Designing a minibinder against a bacterial single-stranded DNA-binding protein

The target is a single-stranded DNA-binding protein from an Erysipelotrichia bacterium, or possibly one domain of it. The site consists mostly of β-strands, with aliphatic and aromatic side chains interspersed with polar and charged ones. All structures and binding outcomes below are computed; none comes from an experiment.

Target sequence: MISDIVVTGTLGKKINSYLRELIIENFNNLTAKKENFIIPIADWFKNENGKFHNLKEGTFVFIRGRIESEAEIGLYVVAETLEIYSYGHVSSM

Starting binder, 68 residues: SREEQIRRLLRATARNFIRFMRRFRRNRHRYSRRDLRRIRRYVRDFLRTLRRFGDAELFAEVEAEAEQ

The binder meets the site with two helices and their connecting loop. Each candidate carries substitutions in the binder and is compared with the current lead, initially the starting design.

The first candidate, Leu9→Arg + Phe17→Leu + Phe20→Tyr + Arg23→Lys, is predicted to bind far more weakly and yields no reliable complex. In the lead, Leu9 of the first helix rests on the target's Val7, Phe37, Ile39 and Ile67. Burying a charge there is probably costly, although the other substitutions may contribute.

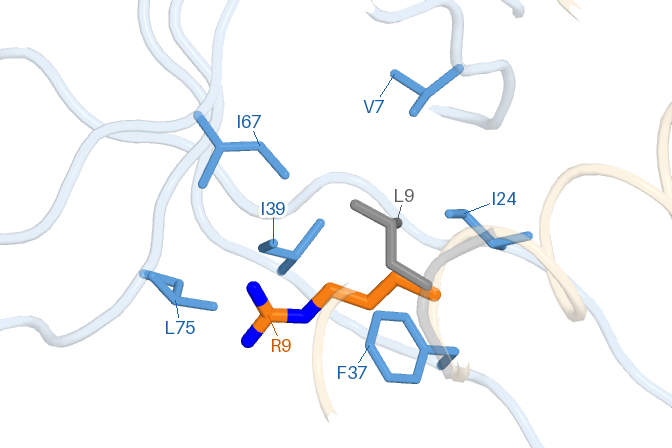
Leu9→Arg laid onto the earlier design's pose near target Val7, Phe37, Ile39 and Ile67, with the old side chain gray, the new one orange and target residues blue. Only one of the repeated predictions is pictured each time, with dashes for its possible hydrogen bonds; some don't hold up in repeat predictions, and the text doesn't count them.

Ala12→Val is expected to reduce affinity sharply, leaving the binder's position uncertain. Alanine sits against the target's Ile24 and Phe37, and valine's branch plausibly crowds this close approach.

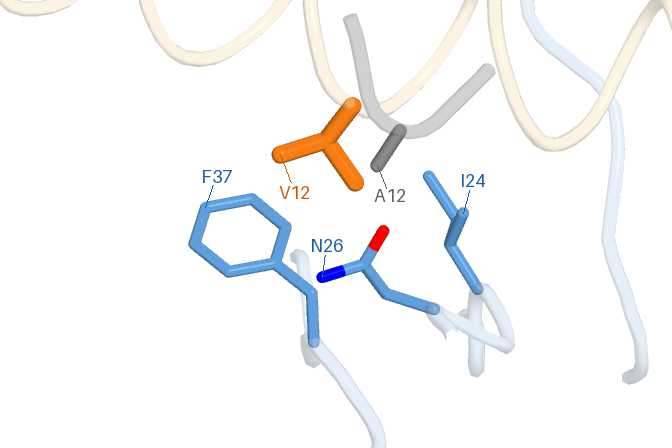
Ala12→Val with target Ile24, Asn26 and Phe37.

For Ala12→Leu, the predicted effect is also strongly negative, again without a dependable complex. Leucine suits helices better than valine, so the likelier problem is fitting a branched side chain against the target.

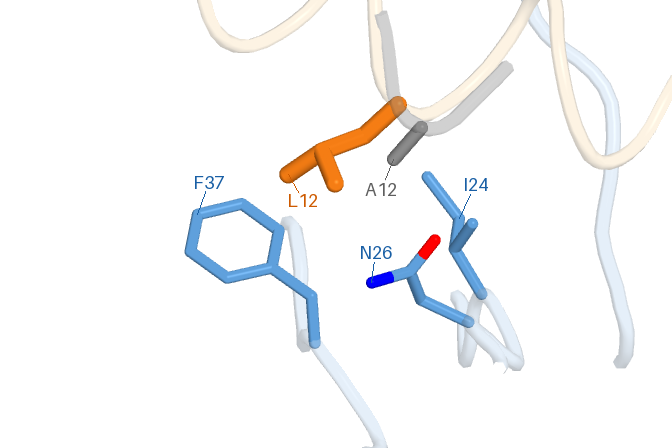
Ala12→Leu with target Ile24, Asn26 and Phe37.

Gln5→Gly + Thr13→Ala + Arg30→Leu is predicted to bind more weakly. The shortened first-helix residues 5 and 13 now only graze the target's Leu75 and Val7, respectively, while Leu30 in the loop cannot keep arginine's hydrogen bond to target Tyr87. Any of these losses could matter.

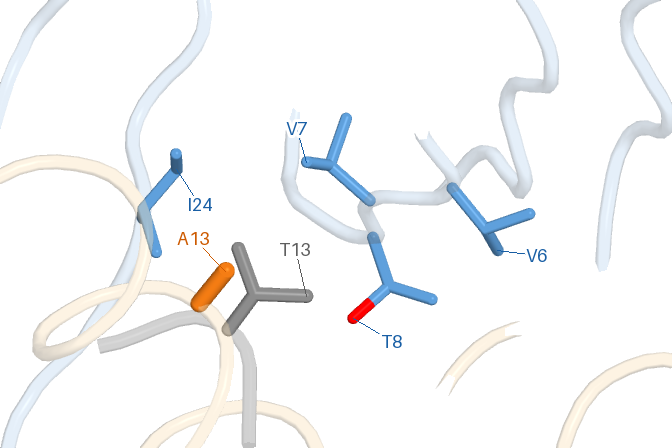
Thr13→Ala with target Val7, Thr8 and Ile24.

Arg2→Glu is expected to enhance affinity. At the start of the first helix, glutamate preserves the contact with target Leu75 and adds a hydrogen bond to target Ser69. That bond may explain the gain, and a negative charge also suits a helix's amino end. This candidate becomes the current lead.

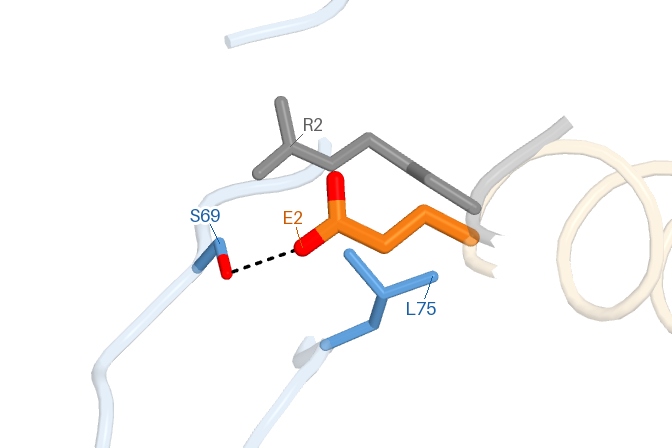
Arg2→Glu with target Ser69 and Leu75.

Arg8→Tyr + Thr13→Met + Tyr42→Arg + Asp45→Trp is predicted to be highly deleterious, and no credible binding arrangement emerges. In the lead's second helix, Tyr42 lies across the target's Phe62, Ile63, Arg64 and Glu83, and Asp45 pairs with that same arginine. Removing the ring and the salt bridge while bringing in a positive charge is one plausible cause.

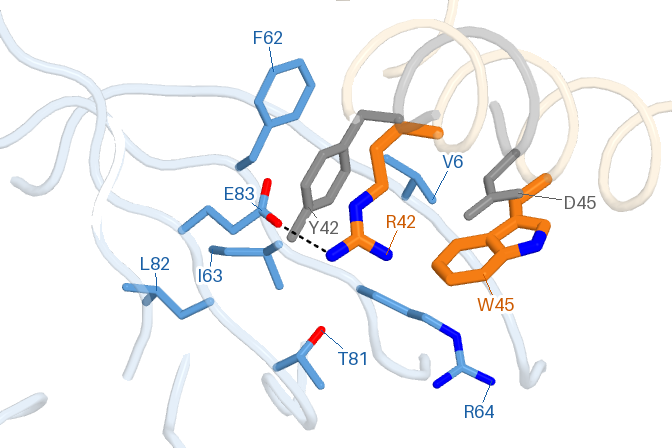
Tyr42→Arg and Asp45→Trp with target Phe62, Arg64 and Glu83.

With Arg8→Met + Ala12→Gly + Arg48→Ala, the predicted effect is positive. Met8 keeps the contact with target Phe37, and the backbone of Gly12 hydrogen-bonds to target Asn26, although Ala48 gives up the second helix's salt bridge to target Asp4. Glycine may let the first helix settle closer, but its contribution is not isolated. All three substitutions carry forward.

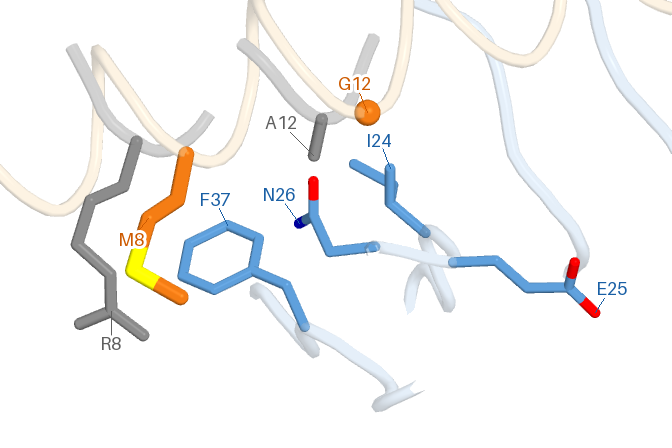
Ala12→Gly and Arg8→Met with target Ile24, Asn26 and Phe37.

Arg38→Tyr is predicted to be neutral. This second-helix residue trades a hydrogen bond to the backbone of target Val90 for packing against that valine, apparently an even exchange. The lead keeps arginine.

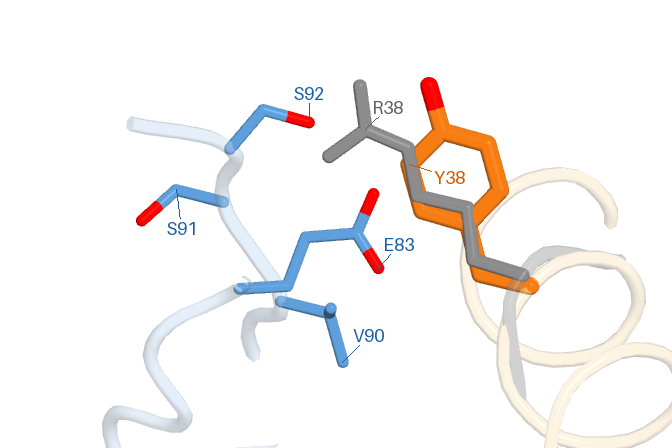
Arg38→Tyr with target Glu83, Val90 and Ser92.

Met8→Ala + Leu9→Phe + Arg30→Met + Asp35→Glu is predicted to bind much more weakly. Phe9 reaches further across the target, adding Phe37 and Val77, but Ala8 nearly loses Phe37 and Met30 cannot keep the bond to target Tyr87. Binder Thr13 also loses its bond to the backbone of target Thr8. The larger ring may displace the helix, offsetting its extra packing.

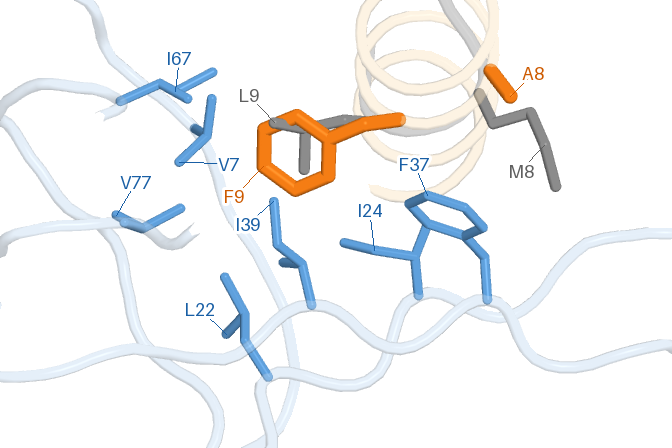
Leu9→Phe and Met8→Ala with target Val7, Phe37, Ile39 and Val77.

Phe17→Met + Asn27→Glu + Thr49→Val + Phe53→Ala is predicted to be beneficial. Met17 in the first helix contacts target Phe62, where phenylalanine touched Val6 and Thr8. Glu27 in the loop keeps a hydrogen bond to target Tyr87 and adds packing against it. In the second helix, Val49 stays on target Ile5 but loses a hydrogen bond to the target backbone, and Ala53 lets go of target Ile2. These mixed changes do not clearly explain the gain. All four enter the current lead.

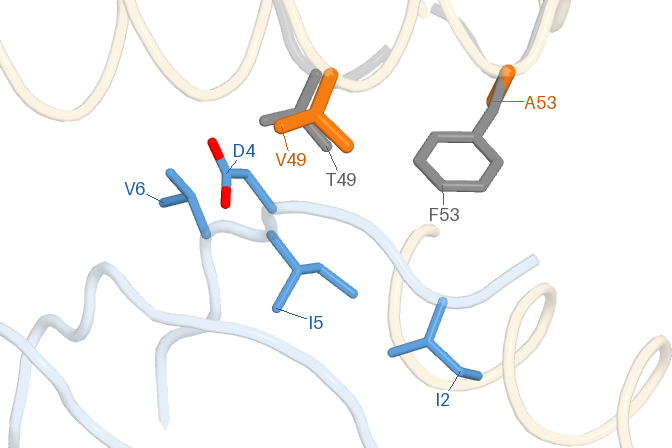
Thr49→Val and Phe53→Ala with target Ile2, Ile5 and Val6.

Ile6→Val + Tyr42→Ile + Phe46→Lys is expected to reduce affinity greatly, with no trustworthy placement of the binder. The second helix loses two aromatic rings, including the one covering target Val6. A charged Lys46 would probably be a poor partner for that nonpolar surface.

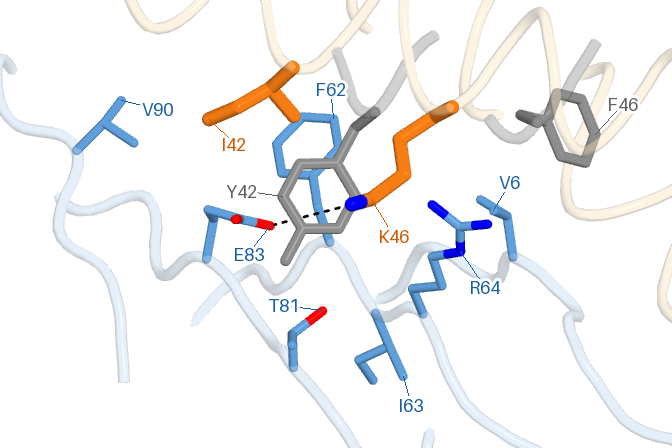
Tyr42→Ile and Phe46→Lys with target Val6, Phe62 and Arg64.

Gln5→Glu + Tyr31→Ala + Arg38→Asn + Tyr42→Phe leaves predicted affinity essentially unchanged and is not adopted. Phe42 touches the same target residues as tyrosine, suggesting that the ring matters more than the hydroxyl. Ala31 in the loop loses a hydrogen bond to target Tyr85, and Asn38 loses a salt bridge to target Glu83, but new first-helix packing on target Gly88 and Val90 may compensate.

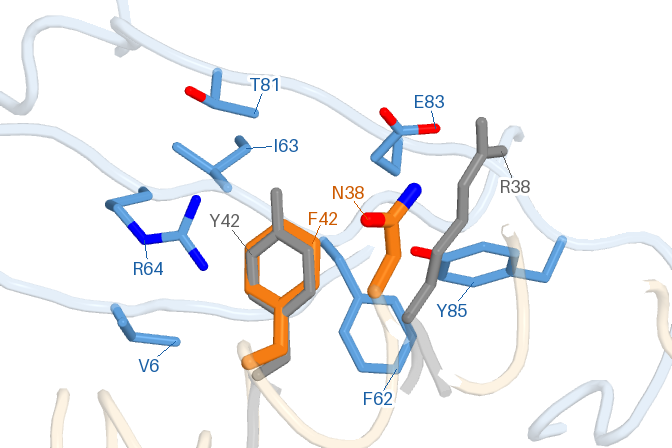
Tyr42→Phe and Arg38→Asn with target Phe62, Glu83 and Tyr85.

For Gln5→His + Glu27→Ile + Arg38→Glu + Ile39→Val, the predicted effect is strongly negative. Glu38 puts a negative charge beside target Glu83, Ile27 loses target Tyr87, and Val39 shifts from target Phe62 and Val90 to Tyr85. Since uncharged residues are tolerated at position 38, repulsion is a likelier contributor than the loss of arginine itself.

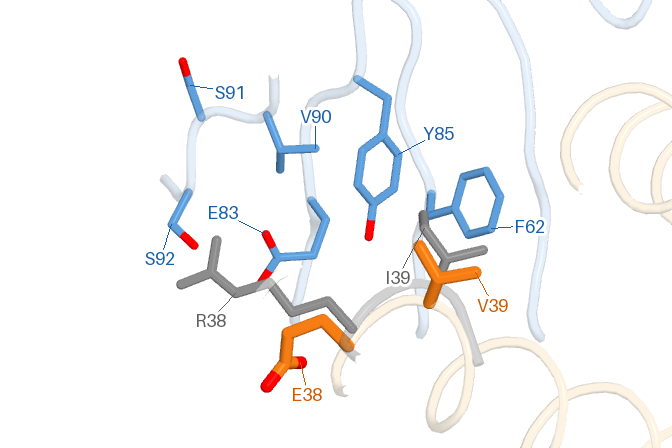
Arg38→Glu and Ile39→Val with target Phe62, Glu83 and Val90.

Arg19→Lys + Arg30→Glu + Asp35→Ala is predicted to be neutral, so the lead stands. Lys19 preserves the first helix's salt bridge to target Glu25, and Ala35 in the second helix still touches target Val90. The loop loses its hydrogen bonds to target Tyr87, perhaps offset by less repulsion between the binder's positive charges and target Lys34.

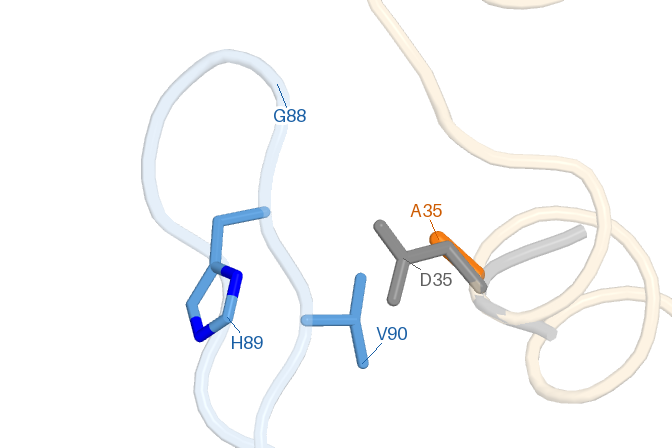
Asp35→Ala with target Gly88, His89 and Val90.

Gln5→Arg + Phe46→Lys + Ala48→Arg is predicted to bind far more weakly and gives no convincing complex. Gln5 had rested on the target's Phe37 and Leu75, so arginine may fit poorly there. Arg48 was present in earlier leads, whereas Lys46 now accompanies a second severe loss, making it a strong suspect.

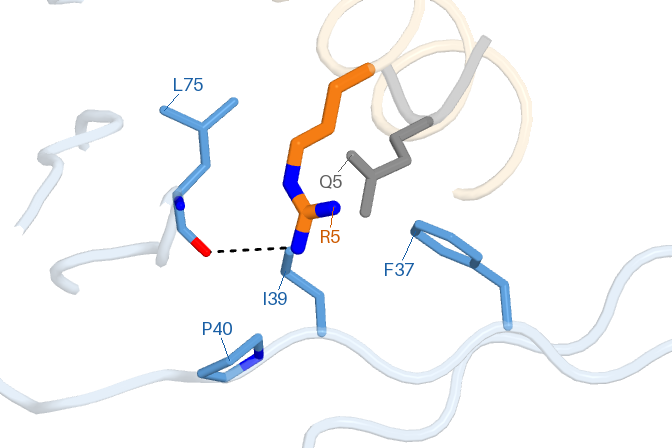
Gln5→Arg with target Phe37, Ile39 and Leu75.

Gly12→Arg + Arg19→Gln + Arg38→Tyr + Tyr42→Trp is expected to reduce affinity. Trp42 adds target Val6 and a hydrogen bond to target Glu83, but positions 19 and 38 lose their salt bridges. Arg12 packs against the target's Ile24 and Phe37, so a long, flexible side chain can be accommodated here. It may still shift the helix, as binder Met8 and Thr13 both lose hydrogen bonds to the target.

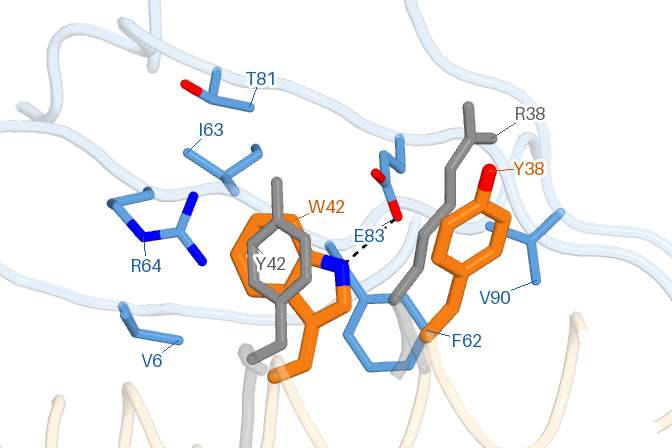
Tyr42→Trp and Arg38→Tyr with target Val6, Phe62, Glu83 and Val90.

The best design overall carries Arg2→Glu + Arg8→Met + Ala12→Gly + Phe17→Met + Asn27→Glu + Arg48→Ala + Thr49→Val + Phe53→Ala. It is predicted to bind much more tightly than the starting binder, through a confidently modelled interface.

Final sequence: SEEEQIRMLLRGTARNMIRFMRRFRRERHRYSRRDLRRIRRYVRDFLAVLRRAGDAELFAEVEAEAEQ

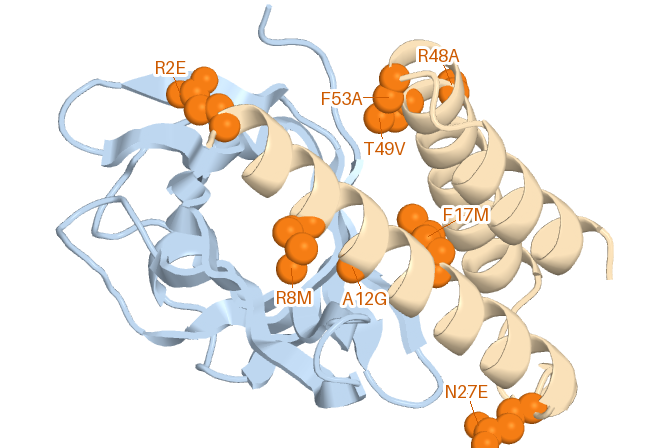
The final complex, with the target pale blue, the binder pale orange and side chains that differ from the start as orange spheres.

Against this target, the predictions favor a close-fitting nonpolar center supported by polar contacts. On the binder's first helix, they favor leucine at 9 against target Val7, Phe37 and Ile39, glycine or alanine at 12, and threonine at 13 by target Val7 and Thr8. Glutamate at 2, bonded to target Ser69, is the only gain traced to a single substitution. On the second helix, they favor tyrosine or phenylalanine at 42 over target Phe62, phenylalanine at 46 on target Val6, and aspartate at 45 opposite target Arg64. Binder positions 30, 31, 35 and 38 appear more forgiving. The predictions argue most directly against valine or leucine at 12 and, from combined substitutions, against arginine or phenylalanine at 9, a nonaromatic residue at 42, lysine at 46, and a negative charge at 38 beside the target's Glu83.